A nanobody against a PepSY-like domain protein from Arsenicibacter rosenii, one substitution at a time

Our target was a beta-lactamase-inhibitor-like, PepSY-like domain-containing protein from Arsenicibacter rosenii, possibly one domain of it: MPQFLEQFIEEDEVNNSEVERLNQANTAMLPASIEHLPKETIKFISQKNILADDIYTADEELTIVFYNHGKKHIVDFYPNGEIAFVIKDGNNFKTWDLNEETFYDTLINNVE
The binder was a nanobody of 119 residues, numbered sequentially along the chain, and it began as: EVQLVESGGGLVQPGGSLRLSCAASGFTVRTHFMSWVRQAPGKGLEWVSYIYGARGETNYADSVKGRFTISRDNSKNTLYLQMNSLRAEDTASYYCARFTNSPDGSNVWGQGTLVTVSS

Modelled complex:
């Protein structure tokens, strides 16, 4: 396989591997309106060369945690269709209550 | 309609304890970033504590670390602040709040509950 093509295959394999981490961890029963957004989160951070630090389900919600520029980012997906996004920077924080319509723009505008 | 209602304030001697409650209606405490904020007489607002996320991650202002504990009871949709080893400088109106940076959202505040720490 040409080394040039290995670059593209390796990136695809990392993205698929993180998606499989998501699928293995995700036991949440998310509504159809948002059930695709956890995967979109993984794809988004993969494009920035960020791997999820943790992907887990607790009490029915799915959580994705990642770090970027030393800041902790947390995305929580709830069975009632709510989405919470938090960025922690030391003692400072920003929080967003997201839905399907605001999800992409908020991540694009606030994840550096 | 979205509401936060604090209770549990009162007069207490230095070294004493109080537990504040914040009953929420119209939204779910578990799925939101929730805070306690206080305002001493004649002073500005001071952030005290927050709780967020599925695991209930918490943080505290340095002035209250080790003395105050934020918690929530999701079955009662209620936020709590356990205040121990109270000092005169803890005298304030205490507010629970739901904060958001979402441009189409608004912050929600309770009416406050007064805590007076005095001999």
């Amino acid at each position: 396989m040409p080394q040039f093509l290995e670059q593209f295959i390796e990136e695809d394999e990392v993205n698929n591997s993180e998606v499989e981490r998501l699928n293995q961890a995700n036991t949440a029963m998310l509504p159809a309106s948002i059930e695709h957004l956890p995967k979109e989160t993984i794809k988004f951070i993969s494009q920035k060369n960020i791997l999820a630090d943790d992907i887990y389900t607790a009490d029915e919600e799915l959580t994705i945690v990642f770090y970027n520029h030393g800041k902790k980012h947390i995305v929580d997906f709830y069975p009632n269709g709510e989405i919470a996004f938090v960025i922690k920077d030391g003692n400072n924080f920003k929080t967003w209550d997201l839905n399907e319509e605001t999800f992409y723009d908020t991540l694009i505008n606030n994840v550096e | 309609e979205v509401q936060l209602v604090e209770s549990g304030g009162g007069l207490v001697q230095p070294g004493g304890s109080l537990r504040l409650s914040c009953a929420a209606s119209g939204f779910t405490v578990r799925t939101h970033f929730m805070s306690w904020v206080r305002q001493a007489p004649g002073k500005g607002l001071e952030w005290v504590s927050y709780i967020y996320g599925a695991r209930g991650e918490t943080n505290y202002a340095d002035s209250v670390k080790g003395r105050f504990t934020i918690s929530r009871d999701n079955s009662k949709n209620t936020l709590y602040l356990q205040m121990n080893s109270l000092r005169a400088e803890d005298t304030a109106s205490y507010y629970c709040a739901r904060f958001t940076n979402s441009p189409d959202g608004s912050n929600v505040w309770g009416q406050g509950t007064l805590v007076t720490v005095s001999s």

The site lay mostly on target strands, with short loops at the edges. Three kinds of surface met there. One was acidic: Asp54, Asp59, Glu61, Asp76, Glu82 and Asp97. One was basic: Lys72, Lys88 and Lys94. Between them sat nonpolar and aromatic side chains, including Ile74, Tyr78, Val86, Phe93 and Trp96. In the starting binder, CDR1 and CDR2 covered much of this face, and CDR3 ran beside the strand from Lys94 to Asp97. Every structure and every outcome I describe was computed, not measured, so treat the effects as likely but untested. The starting design was our first current lead.

The first variant carried R55K, T100R and N101S. In comparison to the current lead, it showed a large predicted loss of affinity for the target. In the lead, Arg55 in CDR2 formed a salt bridge with the target's Asp54 and rested on Tyr56. In CDR3, Thr100 hydrogen-bonded to Asp97, while Asn101 paired with Thr95 through both backbone and side chain and touched Lys94 and Trp96. The model gave no reliable placement for the new side chains, so the contacts cannot explain the loss or divide it among the three substitutions. The lead stayed.

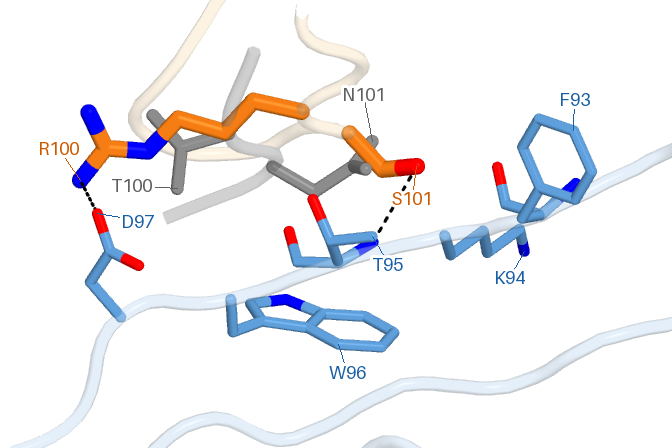
Close-up of N101S and T100R with target residues Phe93, Lys94, Thr95, Trp96 and Asp97; the old side chains are gray, the new ones orange and the target's residues blue. Here and below, any dashes link polar atoms that lie close in one sampled model; a bond that most other predictions lack is treated as absent in the text.

Next came N101Y alone, in CDR3. The variant was thought to leave the binder less able to bind the target, by a plain margin. Tyr101 still lay against the target's Lys94 and Trp96 and kept the backbone pairing with Thr95, but the hydrogen bond from Asn101's side chain to the Thr95 backbone was gone. Farther off, Arg30 let go of Asp59. Losing that side-chain hydrogen bond may account for part of the drop. The lead was unchanged.

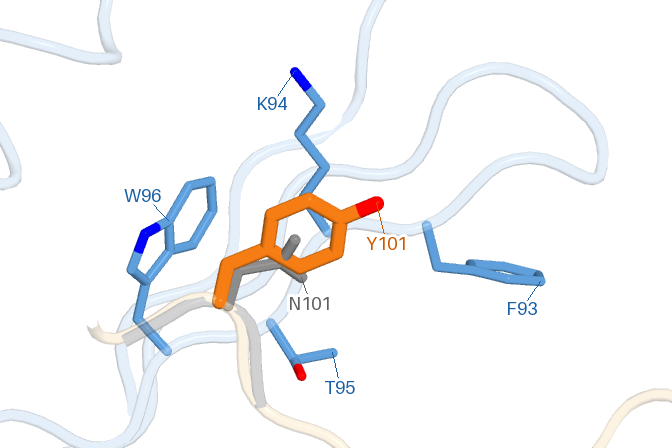
Close-up of N101Y with target residues Phe93, Lys94, Thr95 and Trp96.

The following variant combined T31R and F33I in CDR1 with N101I in CDR3. Binding to the target probably deteriorated, and badly. Thr31 had touched the target's Tyr78 and hydrogen-bonded to Glu82, and Phe33 had covered Phe93 and Thr95. None of the three replacements could be placed with confidence. Isoleucine's side chain cannot form the hydrogen bond Asn101 made to the Thr95 backbone, which may have contributed, but the three were never separated. The lead held.

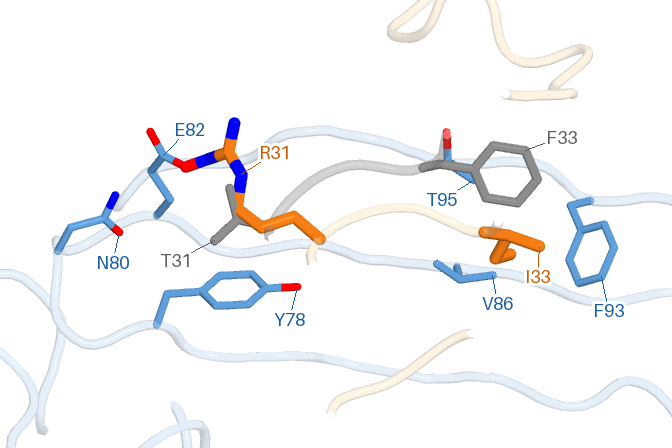
Close-up of T31R and F33I with target residues Tyr78, Asn80, Glu82, Val86, Phe93 and Thr95.

Then came F33L in CDR1, Y52L in CDR2 and T100N in CDR3. Predicted binding strength seemed higher than for the current lead. Leu33 kept the target's Phe93 and Thr95 and added Val86, while Leu52 held the same two neighbors as the tyrosine, Ile74 and Val86. Asn100 kept the hydrogen bond to the Asp97 side chain and added one to its backbone. Leucine is nonpolar, as is much of this patch, so the match is plausible, though the gain belongs to the trio. This variant became the current lead.

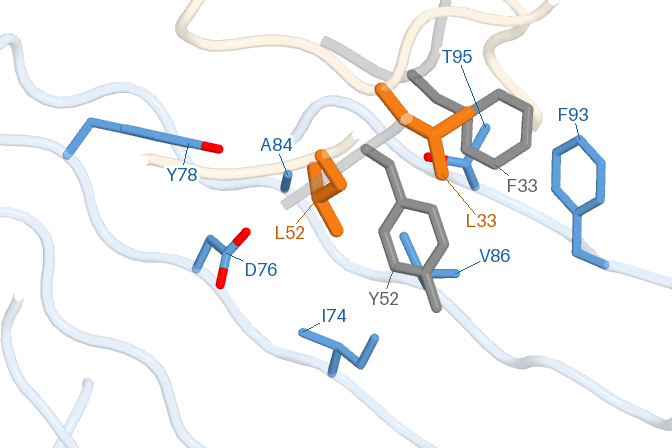
Close-up of Y52L and F33L with target residues Ile74, Asp76, Tyr78, Ala84, Val86, Phe93 and Thr95.

On that new lead, F99W was tried alone in CDR3. In comparison to the lead, it showed a large predicted loss of affinity. Yet Trp99 kept Phe99's contact with the target's Phe93 and even added Thr95. The one listed loss was remote: the binder's Asn59 gave up a hydrogen bond to Lys88. The contacts do not explain so large a drop; perhaps tryptophan is simply too big here. The lead remained.

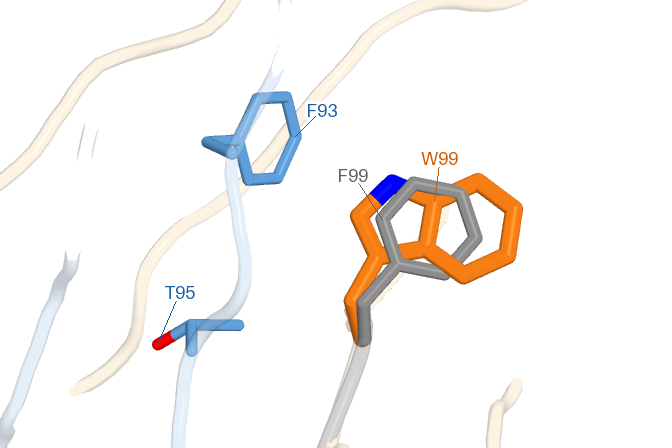
Close-up of F99W with target residues Phe93 and Thr95.

The next variant brought back two starting residues, through L33F and N100T, and added N101S. It was thought to be far less able to bind the target. Phe33 lost Val86, and Thr100 kept only the hydrogen bond to the Asp97 side chain. Ser101 preserved both kinds of hydrogen bond to Thr95 and the contact with Trp96, but not the one with Lys94. Elsewhere, His32 lost its hydrogen bond to Glu82 and Leu52 lost Ile74. The weaker hold on Asp97 may have mattered, but no single substitution can be blamed. The lead stood.

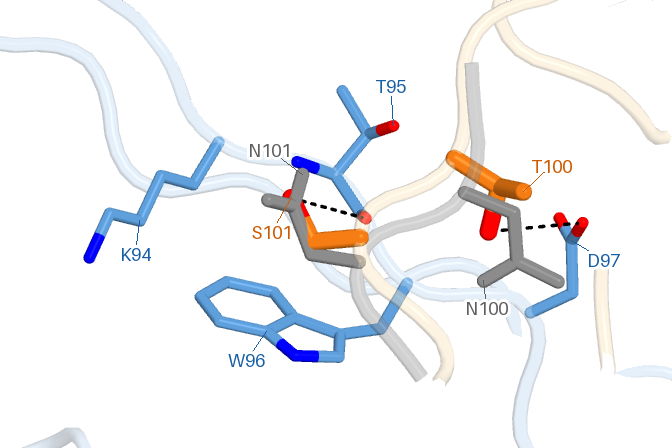
Close-up of N101S and N100T with target residues Lys94, Thr95, Trp96 and Asp97.

T31W, F99A and N101R came together next. Binding probably deteriorated, again by a large margin. Trp31 spread over the target's Tyr78, Pro79 and Asn80 but dropped the hydrogen bond to Glu82. Ala99 no longer reached Phe93 and touched Asp97 instead. Arg101 traded its predecessor's contacts with Lys94, Thr95 and Trp96 for Asp97. Alanine is probably too small to cover Phe93, though that is only one part of a joint result. The lead was kept.

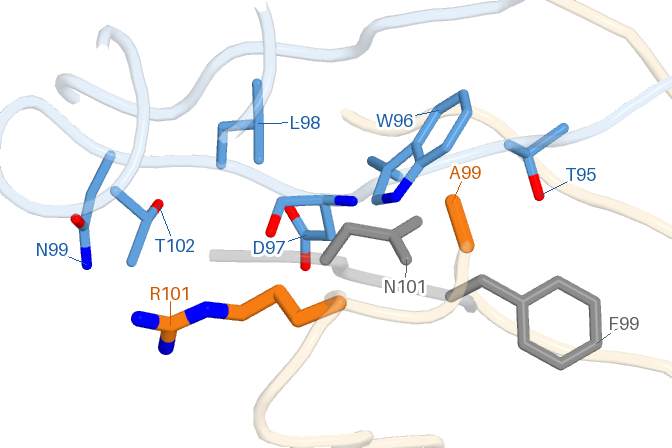
Close-up of N101R and F99A, the old binder laid onto the new pose, with target residues Thr95, Trp96, Asp97, Leu98, Asn99 and Thr102.

The next set was S35A in CDR1 with G53S and R55Y in CDR2. Predicted binding strength seemed much lower than for the current lead. Ser35 had only grazed the target's Phe93, and Ala35 lost even that. Ser53 gained a hydrogen bond to Asp76. Tyr55 left Tyr56, where Arg55 had rested, for Val65, Lys72 and Ile74. Meanwhile Leu33 lost Val86 and Leu52 lost Ile74. Those lost nonpolar contacts may have outweighed the new ones, but the set cannot be untangled. The lead did not change.

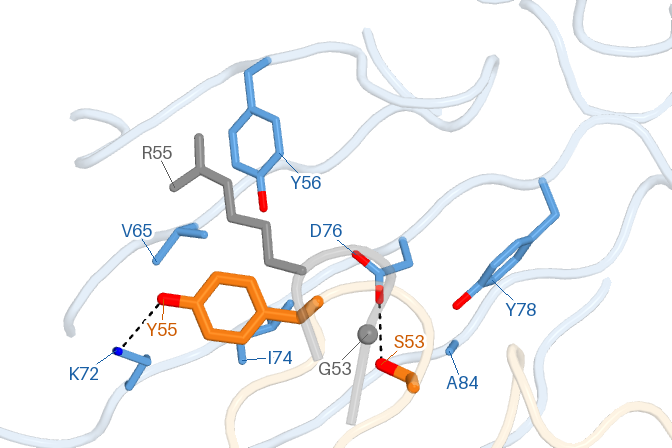
Close-up of R55Y and G53S, the old binder laid onto the new pose, with target residues Tyr56, Val65, Lys72, Ile74, Asp76, Tyr78 and Ala84.

G53V and A54M in CDR2 then joined S102Y in CDR3. In comparison to the lead, this variant showed a large predicted loss of affinity. Gly53 had made only marginal contact. Ala54 had sat against the target's Ala58, Asp59 and Glu61, with a backbone hydrogen bond to Glu61, and Ser102's side chain had hydrogen-bonded to the backbone of Asp97. The new side chains had no dependable position. Methionine and tyrosine are much larger than the residues they replaced, so crowding is possible but not isolated. The lead stayed put.

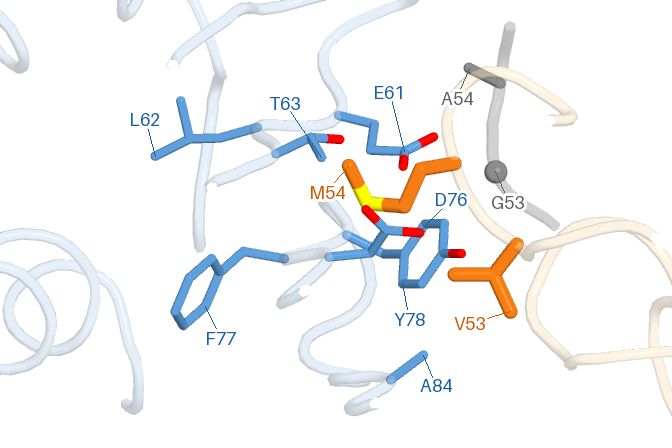
Close-up of A54M and G53V, the variant laid onto the earlier design's pose, with target residues Glu61, Leu62, Thr63, Asp76, Phe77, Tyr78 and Ala84.

S102W tested that CDR3 position alone. The variant was thought to be far less able to bind the target. Ser102 had offered a small, polar side chain to the backbone of Asp97; the model could not settle where Trp102 would go. Tryptophan's bulk is the likeliest problem. We carried the same lead forward.

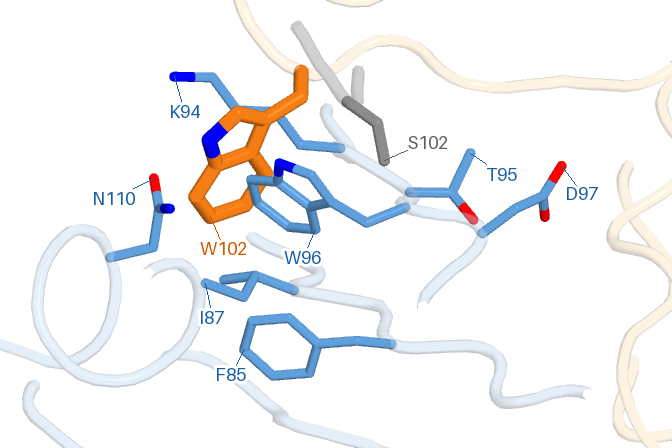
Close-up of S102W, the variant laid onto the earlier design's pose, with target residues Phe85, Ile87, Lys94, Thr95, Trp96, Asp97 and Asn110.

L33F and N100T then returned, this time with E57L in CDR2. Binding to the target probably deteriorated, by a plain margin. Phe33 kept all of Leu33's neighbors: Val86, Phe93 and Thr95. Thr100 again kept just one of the hydrogen bonds to Asp97. Glu57 had formed a salt bridge with the target's Lys72, while Leu57 lay against Ile74. An uncharged leucine cannot pair with lysine, which may be part of the cost. The lead survived.

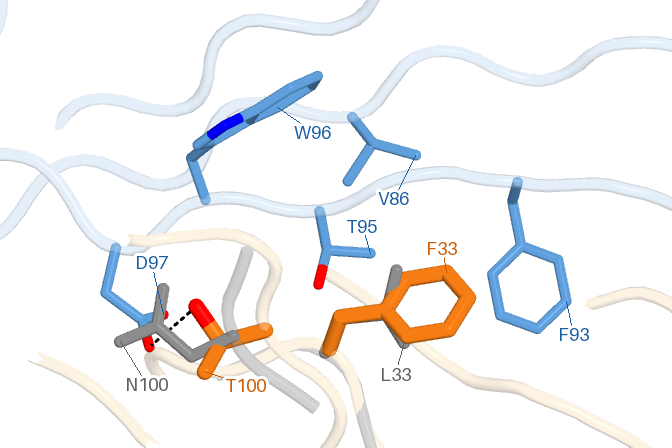
Close-up of L33F and N100T with target residues Val86, Phe93, Thr95, Trp96 and Asp97.

S35K was a single substitution in CDR1. Predicted binding strength seemed far lower than for the current lead. Ser35 had only brushed the target's Phe93, and Lys35 had no trustworthy placement. A long, charged side chain probably suits this spot by an aromatic ring poorly. The lead was retained.

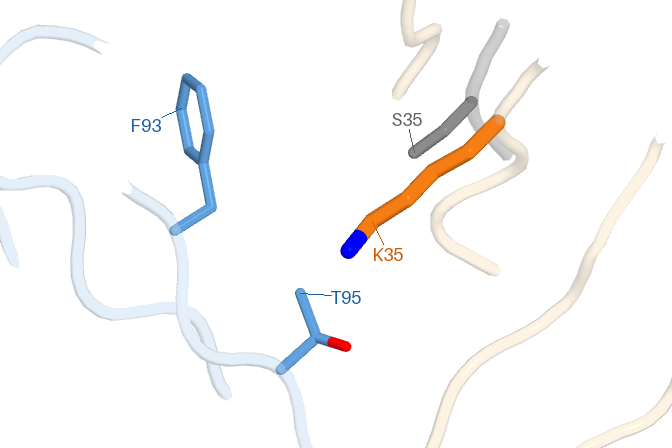
Close-up of S35K with target residues Phe93 and Thr95.

A54H in CDR2 was combined with N100Y and N101Q in CDR3. In comparison to the lead, the variant showed a large predicted loss of affinity. At stake were Ala54's contacts around Asp59 and Glu61, Asn100's hydrogen bonds to Asp97 and Asn101's to Thr95. No replacement was placed reliably, so the contacts leave the cause open. The lead carried on.

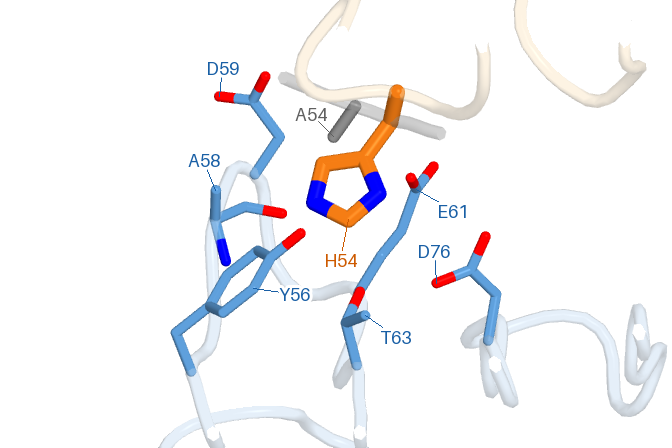
Close-up of A54H with target residues Tyr56, Ala58, Asp59, Glu61, Thr63 and Asp76.

H32N, L52Y and S102L followed. This variant, too, was thought to be far less able to bind the target. His32 had hydrogen-bonded to the target's Glu82, Leu52 had covered Ile74 and Val86, and Ser102 had held the Asp97 backbone. The modelled positions of all three replacements were uncertain. Leucine's side chain cannot supply Ser102's hydrogen bond, one plausible cost among several. The lead was unaltered.

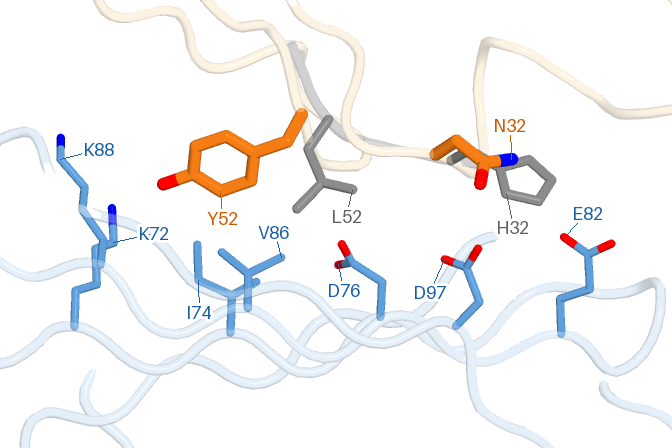
Close-up of L52Y and H32N with target residues Lys72, Ile74, Asp76, Glu82, Val86, Lys88 and Asp97.

Next were R30K in CDR1, G53A in CDR2 and R98K in CDR3. Binding to the target probably persisted, about unchanged. Lys30 formed salt bridges with Asp59 and Glu61, where Arg30 had held Asp59 alone. Ala53 made as little contact as glycine, and Lys98 gained a salt bridge with Asp97. Against that, Trp47 lost Phe93 and Leu52 lost Ile74. Both lysines kept the positive charge, which may be why little changed. With no gain, the earlier lead was kept.

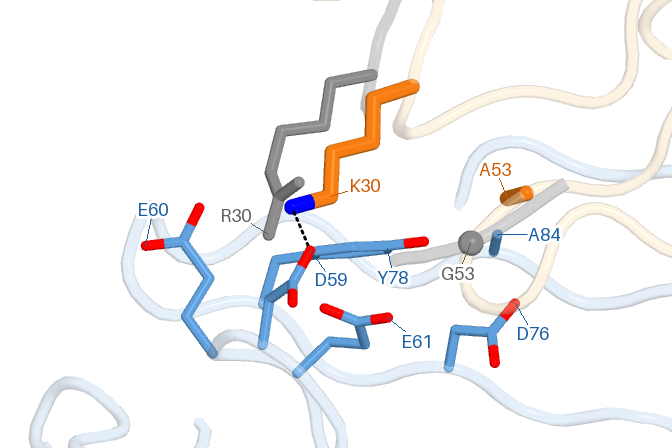
Close-up of R30K and G53A with target residues Asp59, Glu60, Glu61, Asp76, Tyr78 and Ala84.

T31H, alone in CDR1, came next. Predicted binding strength seemed higher than for the current lead. His31 kept both of Thr31's contacts, touching the target's Tyr78 and hydrogen-bonding to Glu82. Nearby, His32 picked up a hydrogen bond to Asp97 and Tyr50 one to Lys88, although Leu52 lost Ile74 and Val86. Histidine's aromatic ring may suit Tyr78 better than threonine does, without giving up Glu82. This variant became the current lead.

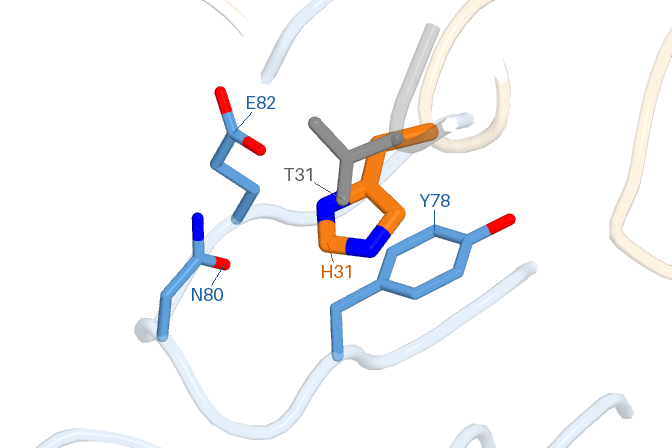
Close-up of T31H with target residues Tyr78, Asn80 and Glu82.

N59Q was then made alone, at the end of CDR2. In comparison to the new lead, it showed about the same predicted affinity. Gln59 kept the hydrogen bonds to the Gly90 backbone and to Asn91, and also rested on Asn91. The two side chains share the same polar amide group, which fits so small an effect. The lead stayed as it was.

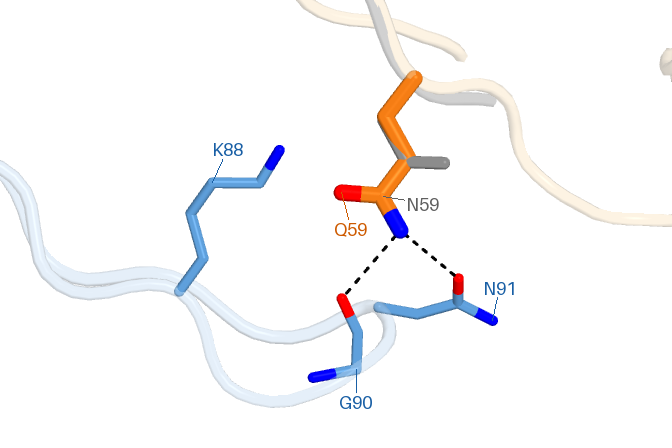
Close-up of N59Q with target residues Lys88, Gly90 and Asn91.

N59Q appeared again, now with G53V in CDR2 and N101S in CDR3. This variant was thought to be better able to bind the target. Val53 reached Ile74, Asp76 and Val86, where Gly53 had barely made contact. Gln59 hydrogen-bonded to Lys88 and Asn91, and Ser101 kept both kinds of hydrogen bond to Thr95 along with Lys94 and Trp96. Leu33 lost Val86 in exchange. Valine's nonpolar side chain probably helped beside Ile74 and Val86, but N101S was never tested alone, so the credit is shared. This variant became the current lead.

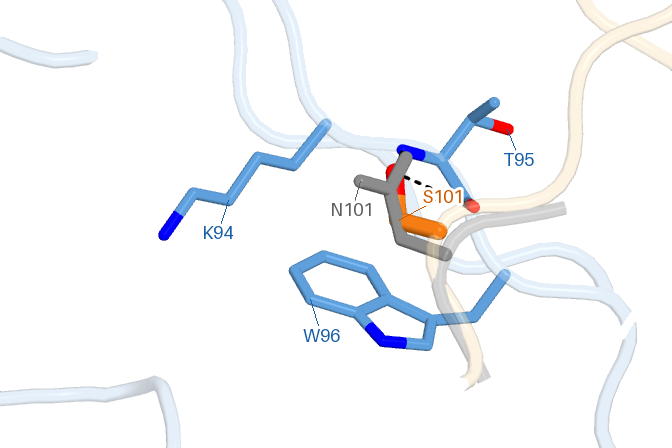
Close-up of N101S with target residues Lys94, Thr95 and Trp96.

That variant was the overall best, with a large predicted gain over the starting design. It carried T31H, F33L, Y52L, G53V, N59Q, T100N and N101S: EVQLVESGGGLVQPGGSLRLSCAASGFTVRHHLMSWVRQAPGKGLEWVSYILVARGETQYADSVKGRFTISRDNSKNTLYLQMNSLRAEDTASYYCARFNSSPDGSNVWGQGTLVTVSS

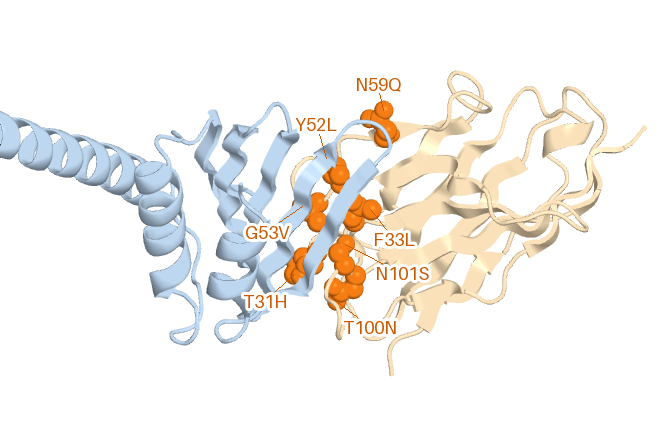
The whole final complex, with the target pale blue, the binder pale orange and the side chains that differ from the start shown as orange spheres.

So what did this target want from a binder? The predictions favored matching each part of the surface in kind. Toward the acidic residues, they favored positive charge at position 30, where lysine seemed as good as arginine. Arg55 is worth keeping for Asp54 and Tyr56, though its replacements were only tried in company. Toward Lys72 and Lys88, Glu57 is the natural partner; its one replacement, leucine, came in a losing set.

Over the nonpolar middle, the best design used Leu33, Leu52 and Val53, with Phe99 on Phe93. Tryptophan at 99 lost on its own, and alanine lost in a group. Position 31 favored histidine, which serves both Tyr78 and Glu82. Position 59 accepted either amide side chain.

Along the strand from Lys94 to Asp97, the predictions favored small, polar side chains. Asn100 suited Asp97, and either asparagine or serine at 101 could hold the Thr95 backbone, although serine also appeared in losing sets. Ser102 is best left alone: tryptophan failed there by itself, and tyrosine and leucine failed in combinations. Lysine at 35 is also to be avoided, as are large side chains at 54, with the caution that those at 54 were never tested singly.